The target was an anti-sigma factor antagonist from Nitrospirota.

Target sequence: MRIAQRTNRDAVIFEITDEFTYSTRKEFTAAVEKVKQAGCRHLILNLRLVTFIDSAGIGLIALTAQQFQIEHRTLSLVGAQGTVKQTLELANIPKMVPLYPTDEAAVARRAA

Starting antibody Fv, with heavy (HC) and light (LC) chains each numbered sequentially: VH: QVQLQQSDAELVKPGASVKISCKASGYNFTRIIIHWVKQKPEQGLEWIGYIRPRNGKAKYNEKFKGKATLTADKSSSTAYMQLNSLTSEDSAVYFCKMDILPYWGQGTTLTVSS VL: DIVMTQSQKFMSTSLGNRVSVTCKASQNVGFYLAWFQQKPGQSPKTLIYSAAFRPSGVPDRFTGSGSGTDFTLTINNVQSEDLAEYFCQQFNDFPYTFGGGTKLEIK

The predicted pose of the binder on its target:
């Protein structure tokens, strides 16, 4: 897993590459905690370059969404495609975390 | 749509080997992990191991090393489990499952009879 | 190996009641626990992944809770089709071990 971080207006964007799995759980959790401590109110996970996700990765997305809801933060997913999108749907993730085609769409969600 | 279809029940003699198949459909076979599970009659589920079809790498429960061999054929979207040196203790229902799906394969009953 | 203990082998309830199936791990497994349902004559089905989350198609009356060593599957408003055996499984550390199961009967 590699996480490239950037900002779009008041959202922090994680561009995640390669695997999102049990073996990468600590890298993800540490990155999320760091941006929360820096005052992040809207985190976007860009999954366009994710090649593989397992049940632990899905569980981390769901758990992060649950924690963000309690803390009054926003989590959004963008760019999921092919098998990753199918996996998210089978795991009922869209019911918990909104899925957008682009980070621009995710940032604009309240303006619409 | 997503389905795991396992091979038919097997009746075999002690000392033989058997190869159970698990064909995946409706999902990209190279993007899944296939687990294998043993269920003895009346109780007990045991995790045998998993395989990643993308690279053919498997992980095994130590109890099943030497007993089970996991392989995958990407061209047919089929995972296989071979069980060697069969004894009556290997008589069970064997399941394949995907890591995160709500469904398992239908199970393959293996009967080892002297 | 991490031992998963389901202390109640059998449970009985009435339609519409709430029941709780418990699962204890011998070591901390974080949230890396799944719950499965196996109806008579059928293969198992995943009810809960990562301790608390339902895959698509699982009714809202099934909820999972807990982390670490103590986990609970709660079935609200029990229906006749909930007659099944319920298993937990940890996937925090190899080998991925199962609980012994809890058979739910409906009076």
């Amino acid at each position: 897993m590699r996480i490239a971080q950037r900002t779009n207006r008041d959202a922090v964007i994680f561009e995640i590459t390669d695997e999102f799995t049990y073996s990468t759980r600590k890298e993800f959790t540490a990155a999320v905690e760091k941006v929360k401590q820096a005052g992040c109110r809207h985190l976007i996970l860009n999954l366009r370059l994710v090649t593989f996700i397992d049940s632990a990765g899905i569980g981390l997305i769901a758990l992060t969404a649950q924690q963000f809801q309690i803390e009054h933060r926003t989590l959004s997913l963008v760019g999921a495609q092919g098998t990753v999108k199918q996996t998210l749907e089978l795991a009922n993730i869209p019911k918990m975390v909104p899925l957008y085609p682009t980070d621009e769409a995710a940032v604009a969600r309240r303006a619409a | 749509q997503v389905q795991l279809q396992q091979s038919d029940a097997e009746l075999v003699k002690p000392g033989a080997s058997v190869k159970i198949s698990c064909k995946a459909s409706g999902y990209n076979f190279t993007r899944i992990i296939i687990h294998w599970v043993k269920q003895k009659p009346e109780q007990g589920l045991e995790w045998i191991g998993y395989i990643r079809p993308r690279n053919g790498k498997a992980k095994y429960n130590e109890k099943f090393k030497g007993k089970a061999t996991l392989t995958a054929d990407k061209s047919s979207s089929t995972a296989y489990m071979q069980l060697n040196s069969l004894t009556s203790e290997d008589s069970a229902v064997y399941f394949c499952k995907m890591d995160i799906l709500p469904y398992w394969g239908q199970g393959t009953t293996l009967t080892v009879s002297s | 190996d991490i031992v998963m203990t389901q202390s109640q082998k059998f449970m009985s309830t009435s339609l519409g009641n709430r029941v709780s199936v418990t699962c204890k791990a011998s070591q901390n497994v974080g949230f890396y626990l799944a719950w499965f349902q196996q109806k008579p004559g059928q293969s198992p089905k995943t009810l809960i992944y990562s301790a608390a989350f339902r895959p698509s198609g699982v009714p809202d009356r099934f909820t999972g809770s807990g982390s670490g060593t103590d986990f609970t599957l709660t079935i609200n408003n029990v229906q006749s089709e909930d007659l099944a055996e319920y298993f937990c499984q940890q996937f925090n550390d190899f080998p991925y071990t199962f609980g012994g199961g809890t058979k739910l009967e409906i009076k």

All structures and binding effects described here were predicted, not measured.

## Candidate 1: LC S50Y

In our computational screen, LC S50Y was predicted to weaken binding greatly. The serine, in CDR-L2, had hydrogen-bonded to the backbone of target S55. With tyrosine, the complex could not be modelled reliably. Perhaps a ring was too bulky so close to the target's helix.

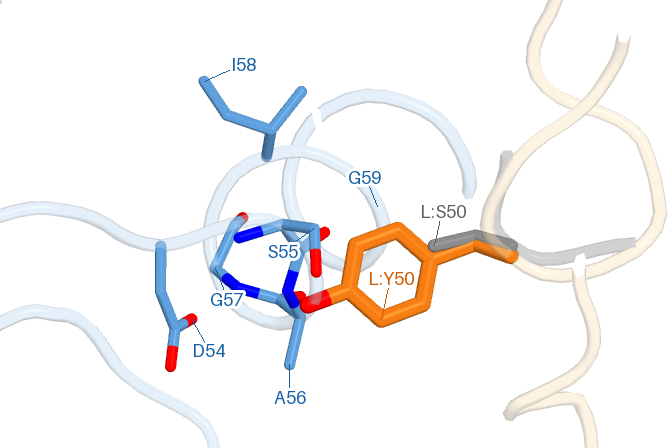
LC S50Y laid onto the earlier pose near target S55 and G59, with the old side chain gray, the new one orange and target residues blue. In every panel, a dashed line is a polar contact in that particular model; a bond that most other predictions lack is treated as absent in the text.

## Candidate 2: LC F53L

Next we looked at LC F53L, and the predicted call was reduced binding. This CDR-L2 phenylalanine had rested on target A62, L63 and M96. Leucine kept two of those partners but lost L63, suggesting that this hydrophobic patch needed the broader ring.

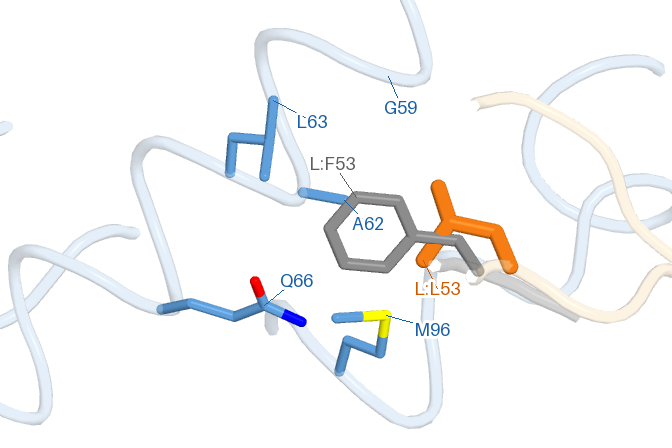
LC F53L near target A62, L63 and M96.

## Candidate 3: HC N28D

Honestly, the HC N28D mutant looked like a wash in the predictions. In CDR-H1, packing against target T83 gave way to a backbone hydrogen bond with it. Neighboring HC Y27 lost contacts while other residues gained some, so the shifts may have cancelled. The starting design remained the baseline.

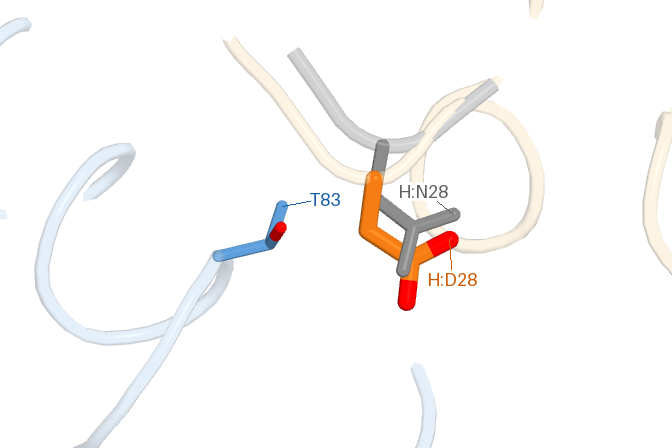
HC N28D beside target T83.

## Candidate 4: HC D99F and LC P55H

With HC D99F and LC P55H, the modelled complex seemed far more loosely bound. HC D99, in CDR-H3, had hydrogen-bonded to both the side chain and backbone of target S55, despite the like charge of target D54 nearby. LC P55 had only grazed target L90, A91 and N92. No dependable structure emerged. Phenylalanine could not supply the aspartate's hydrogen bonds, a plausible cost, but either change could have been responsible.

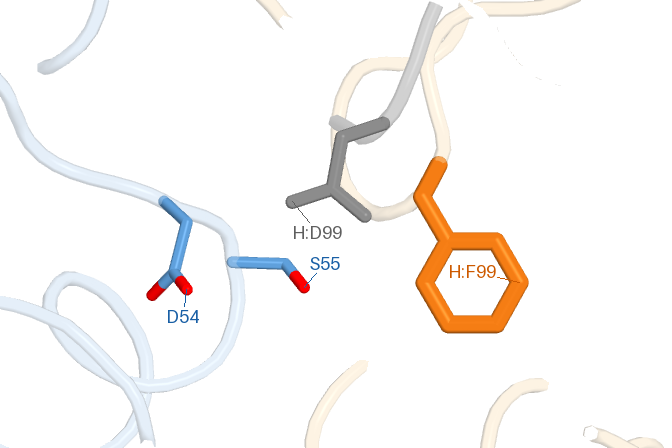
HC D99F laid onto the earlier pose near target D54 and S55.

## Candidate 5: HC I100P and LC P55Y

Together, HC I100P and LC P55Y appeared beneficial to predicted binding. In CDR-H3, isoleucine had touched target S55 and T87, whereas proline lay against F52, I53, D54 and T87. Its ring may also have steadied the loop.

Over in CDR-L2, tyrosine turned a glancing contact into packing on target A91, and LC R54 gained a backbone hydrogen bond to target N92. We could not divide the credit, and both changes entered the baseline.

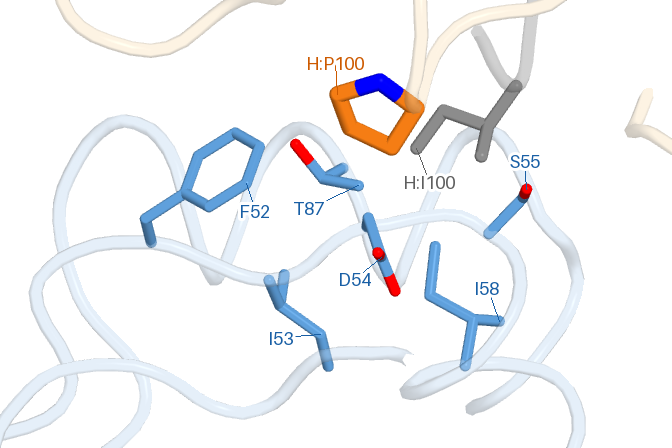
HC I100P near target F52, I53, D54 and T87.

## Candidate 6: LC F91S

Our screen predicted that LC F91S would strengthen binding. This CDR-L3 phenylalanine had packed against target A56, while serine merely brushed target Y22. So why would less contact help? HC D99 no longer sat close to target D54, and the smaller side chain may have let the interface settle with less repulsion. We carried the serine forward.

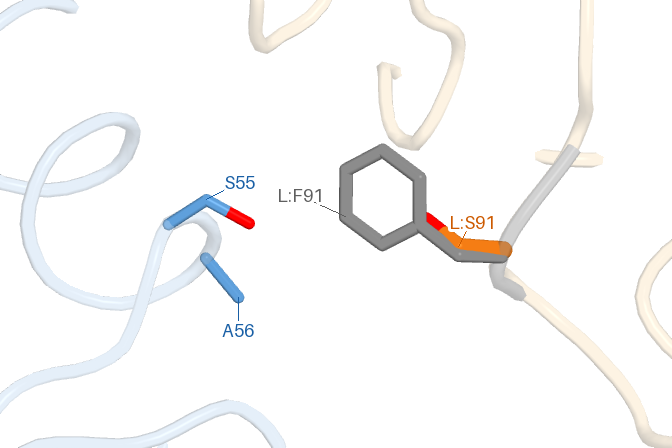
LC F91S near target S55 and A56.

## Candidate 7: HC N28D

We revisited HC N28D on the updated baseline, and the predicted call was essentially no effect. Asparagine and aspartate both just skimmed target T83, which suggested a peripheral position indifferent to the added charge.

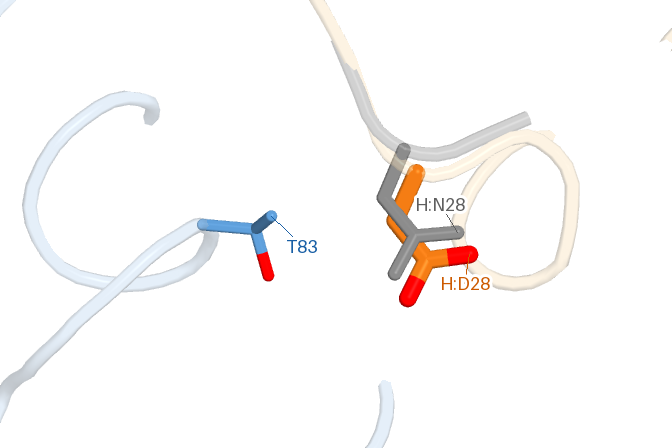
HC N28D next to target T83.

## Candidate 8: HC Y27H and HC I32E

The mutant combining HC Y27H and HC I32E looked like a big step backward for predicted binding. The CDR-H1 tyrosine had packed on target T83 and Q86 and hydrogen-bonded to T87. Histidine lost that bond and hardly reached the other two, and HC G26 lost its backbone bond to target Q86.

HC position 32 made little contact with target F52 either way, although a charge there might have disturbed the loop. The two effects could not be separated.

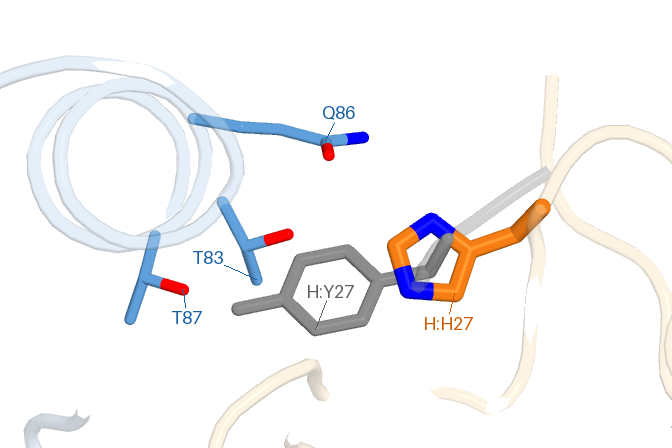
HC Y27H near target T83, Q86 and T87.

## Candidate 9: HC R31K and HC P102D

With HC R31K and HC P102D, the predicted complex seemed more loosely bound. In CDR-H1, lysine preserved arginine's hydrogen bond to the target T51 backbone and its packing on T83, but stopped packing on T51. HC position 102 had no consistent target contact before or after, so any cost there was probably indirect, perhaps through the shape of CDR-H3.

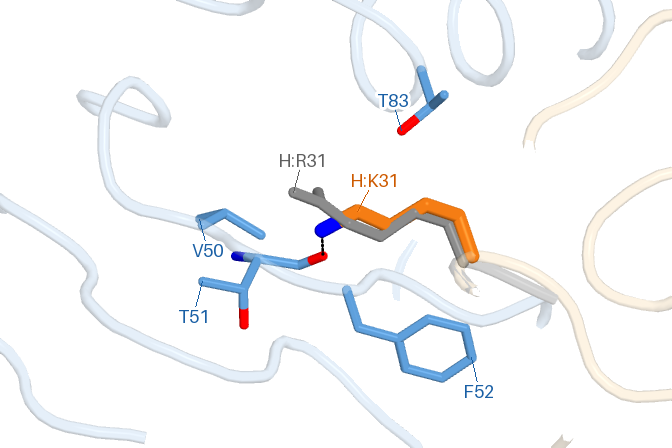
HC R31K near target T51 and T83.

## Candidate 10: LC F31Y

LC F31Y appeared inconsequential for predicted binding. Both rings, at this CDR-L1 position, leaned on target L63, and the extra hydroxyl found no partner. The baseline kept phenylalanine.

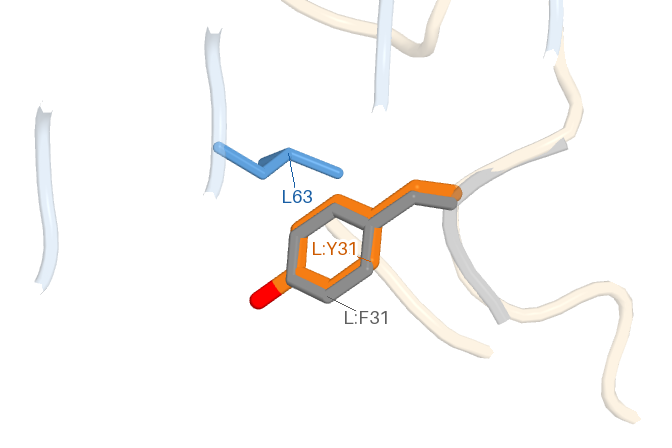
LC F31Y beside target L63.

## Candidate 11: HC R31K and LC N92D

In the screen, HC R31K with LC N92D was predicted to leave binding about unchanged. Lysine again gave up only the packing on target T51. In CDR-L3, aspartate, nearly the same shape as asparagine, retained both backbone and side-chain hydrogen bonds to target Y22. Neither change was adopted.

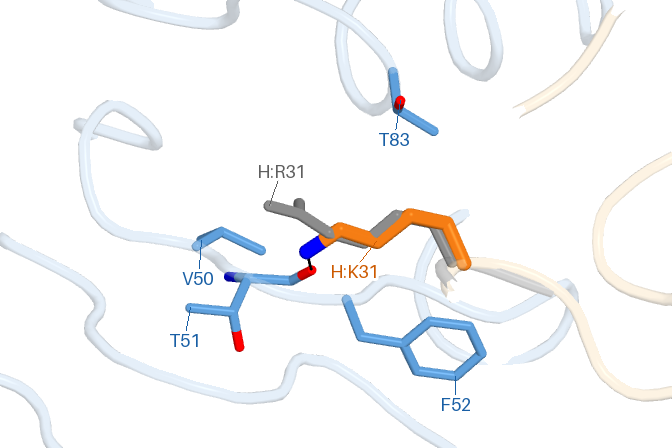
HC R31K near target V50, T51, F52 and T83.

## Candidate 12: LC Y55G

We then tried LC Y55G, and the predicted call was sharply reduced binding. In the baseline, tyrosine packed on target A91 and its backbone hydrogen-bonded to target N92. Glycine lost both, leaving only a faint touch on N92. Removing the ring probably cost hydrophobic contact and also made CDR-L2 floppier.

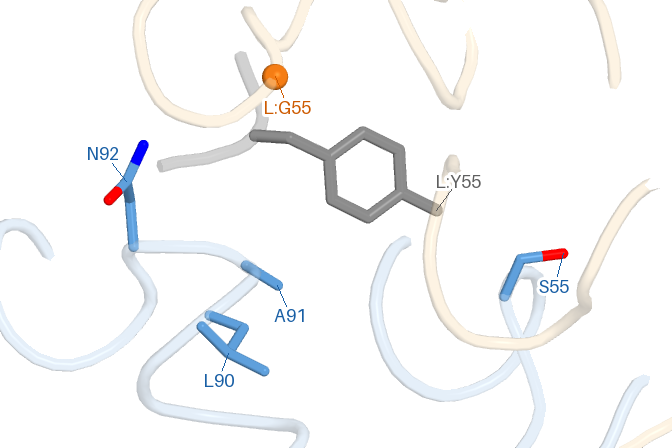
LC Y55G near target L90, A91 and N92.

## Candidate 13: LC Y55H

Frankly, the LC Y55H mutant looked like a step backward in the predictions. Histidine kept the backbone bond to target N92 but lost the packing on target A91. Its penalty was smaller than glycine's, fitting the idea that both interactions mattered and that tyrosine's larger ring covered the alanine better.

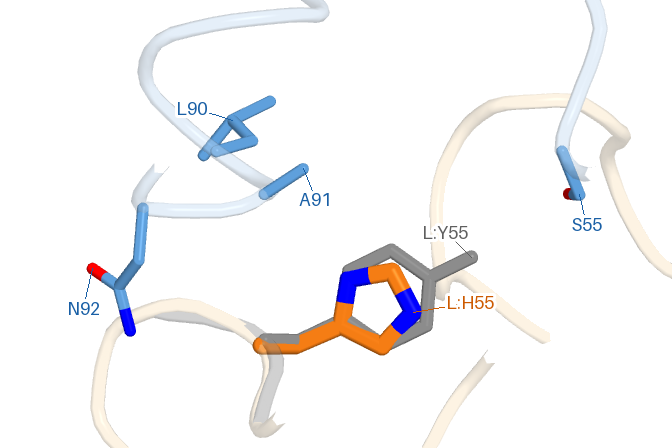
LC Y55H near target A91 and N92.

## Candidate 14: HC P100H and LC Y49W

With HC P100H and LC Y49W, the modelled complex seemed much more loosely bound. Histidine traded proline's contact with target I53 for F52 and S55. At the LC framework position, tryptophan kept tyrosine's packing on target I58, G59 and A91 and added A62 and I93, but lost the hydrogen bond to the A91 backbone.

Meanwhile, HC D99 was again close to target D54, and LC N92 lost its side-chain bond to target Y22. The extra bulk, from either change or both, may have pushed polar groups out of place.

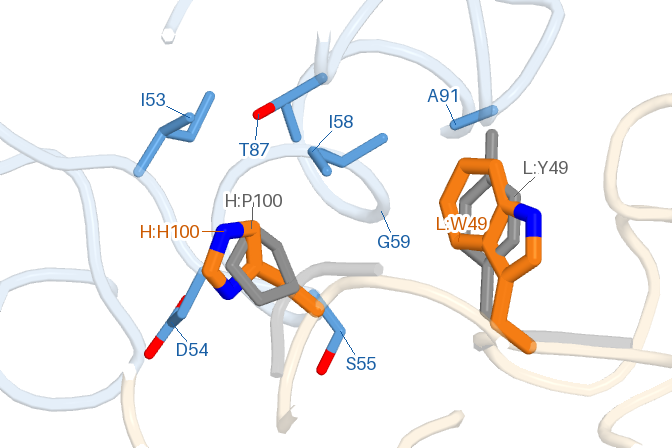
LC Y49W and HC P100H near target I53, D54, I58, G59, T87 and A91.

## Candidate 15: HC Y27V and LC S50R

HC Y27V with LC S50R appeared highly detrimental to predicted binding. Valine scarcely reached target T83 and Q86 and could not hydrogen-bond to T87. Arginine pressed on target G59, which serine had only skirted, and HC D99 lost its bond to the target S55 side chain. Crowding at LC position 50 would fit the earlier tyrosine result, though the loss of HC Y27 was an equally plausible cause.

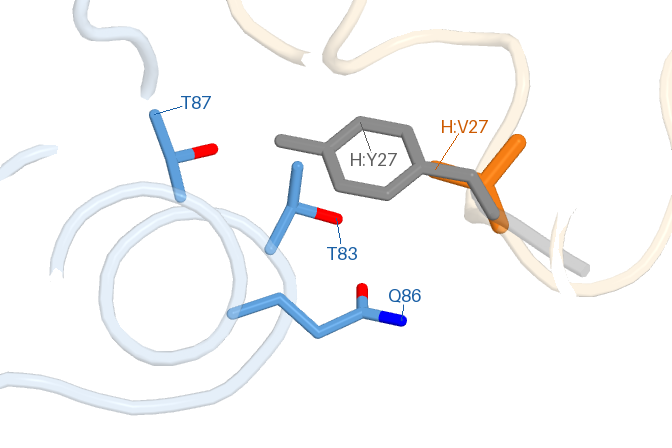
HC Y27V near target T83, Q86 and T87.

## Candidate 16: HC Y27H and HC R31K

Our screen predicted that HC Y27H with HC R31K would weaken binding. Lysine behaved as before. Histidine this time hydrogen-bonded to target T83 and Q86 and packed on T83, yet tyrosine's bond to T87 and its packing on Q86 were gone, as was the HC G26 bond to target Q86. The new bonds apparently did not make up the difference.

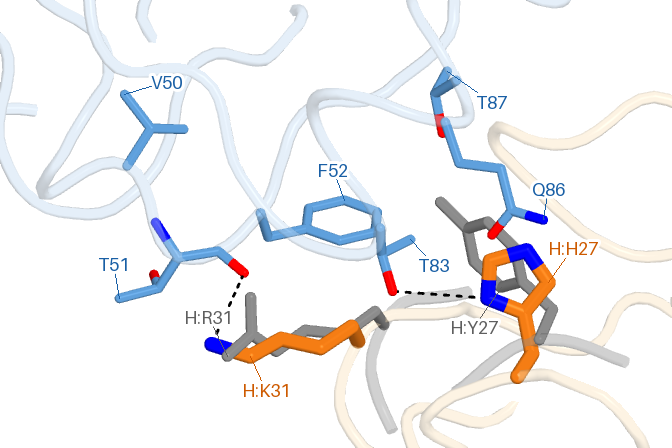
HC R31K and HC Y27H near target T51, T83, Q86 and T87.

## Candidate 17: HC R31K and LC F31Y

We looked at HC R31K with LC F31Y, and the predicted call was no real difference. Lysine still held the target T51 backbone, and tyrosine still lay on target L63. Both conservative changes preserved the main contacts, and the baseline stood.

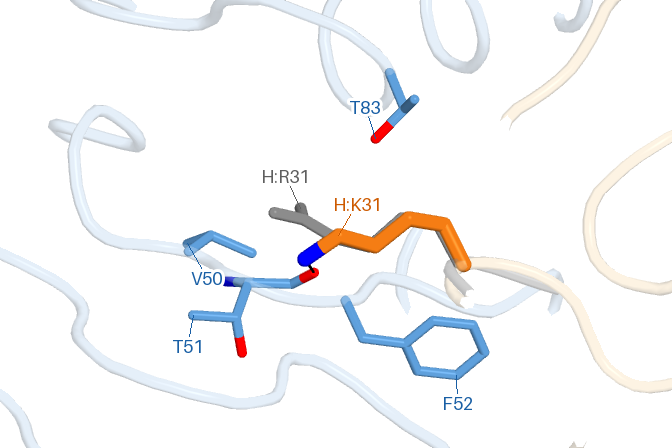
HC R31K beside target T51 and T83.

## Candidate 18: HC R31K

Honestly, HC R31K by itself looked like a wash for predicted binding. The hydrogen bond to the target T51 backbone and the packing on T83 survived, so the lost packing on T51 seemed dispensable. That pointed to HC P102D and HC Y27H as the likelier liabilities in candidates 9 and 16.

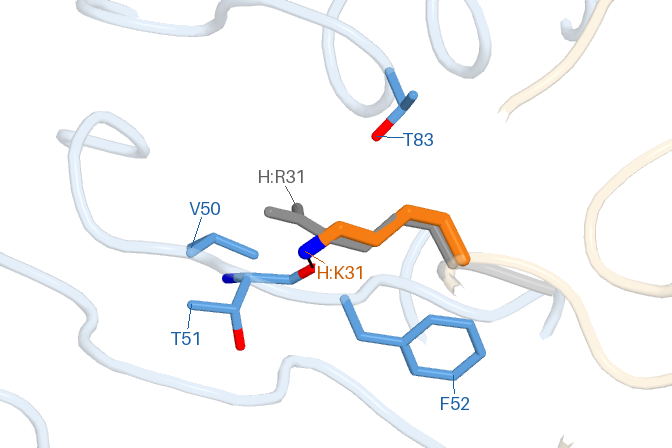
HC R31K near target T51, F52 and T83.

## What the target wanted

The best design was candidate 6, carrying HC I100P, LC P55Y and LC F91S. It was predicted to bind far better than the starting antibody, with a confidently modelled interface.

Its sequence was: VH: QVQLQQSDAELVKPGASVKISCKASGYNFTRIIIHWVKQKPEQGLEWIGYIRPRNGKAKYNEKFKGKATLTADKSSSTAYMQLNSLTSEDSAVYFCKMDPLPYWGQGTTLTVSS VL: DIVMTQSQKFMSTSLGNRVSVTCKASQNVGFYLAWFQQKPGQSPKTLIYSAAFRYSGVPDRFTGSGSGTDFTLTINNVQSEDLAEYFCQQSNDFPYTFGGGTKLEIK

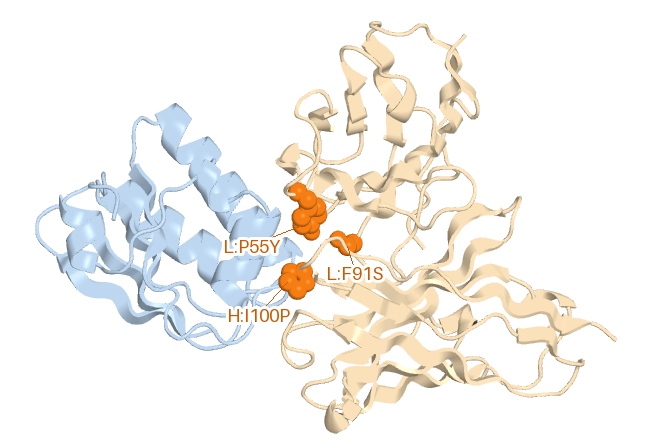
The final complex, with the target pale blue, the binder pale orange and side chains that differ from the start as orange spheres.

So what did the predictions favor? They favored aromatic rings against the target's helices: LC Y55 on target A91, LC F53 on target A62, L63 and M96, and HC Y27 reaching target T83, Q86 and T87. LC Y49, which bonded to the target A91 backbone, also looked worth keeping, though it was never changed alone.

Around target residues 53 to 59, they favored compact side chains: serine at LC 91 and LC 50 and, on evidence from paired changes, proline at HC 100. HC D99 supplied hydrogen bonds to target S55, preferably at a distance from target D54. HC R52 and HC R54 formed salt bridges with target E19, but went untested.

Conservative changes were tolerated at HC 28, HC 31, LC 31 and LC 92, without predicted gain. The predictions argued against shrinking the key rings, adding bulk near target S55 and G59, giving up hydrogen bonds for extra packing and, more tentatively, replacing HC P102 with an acid.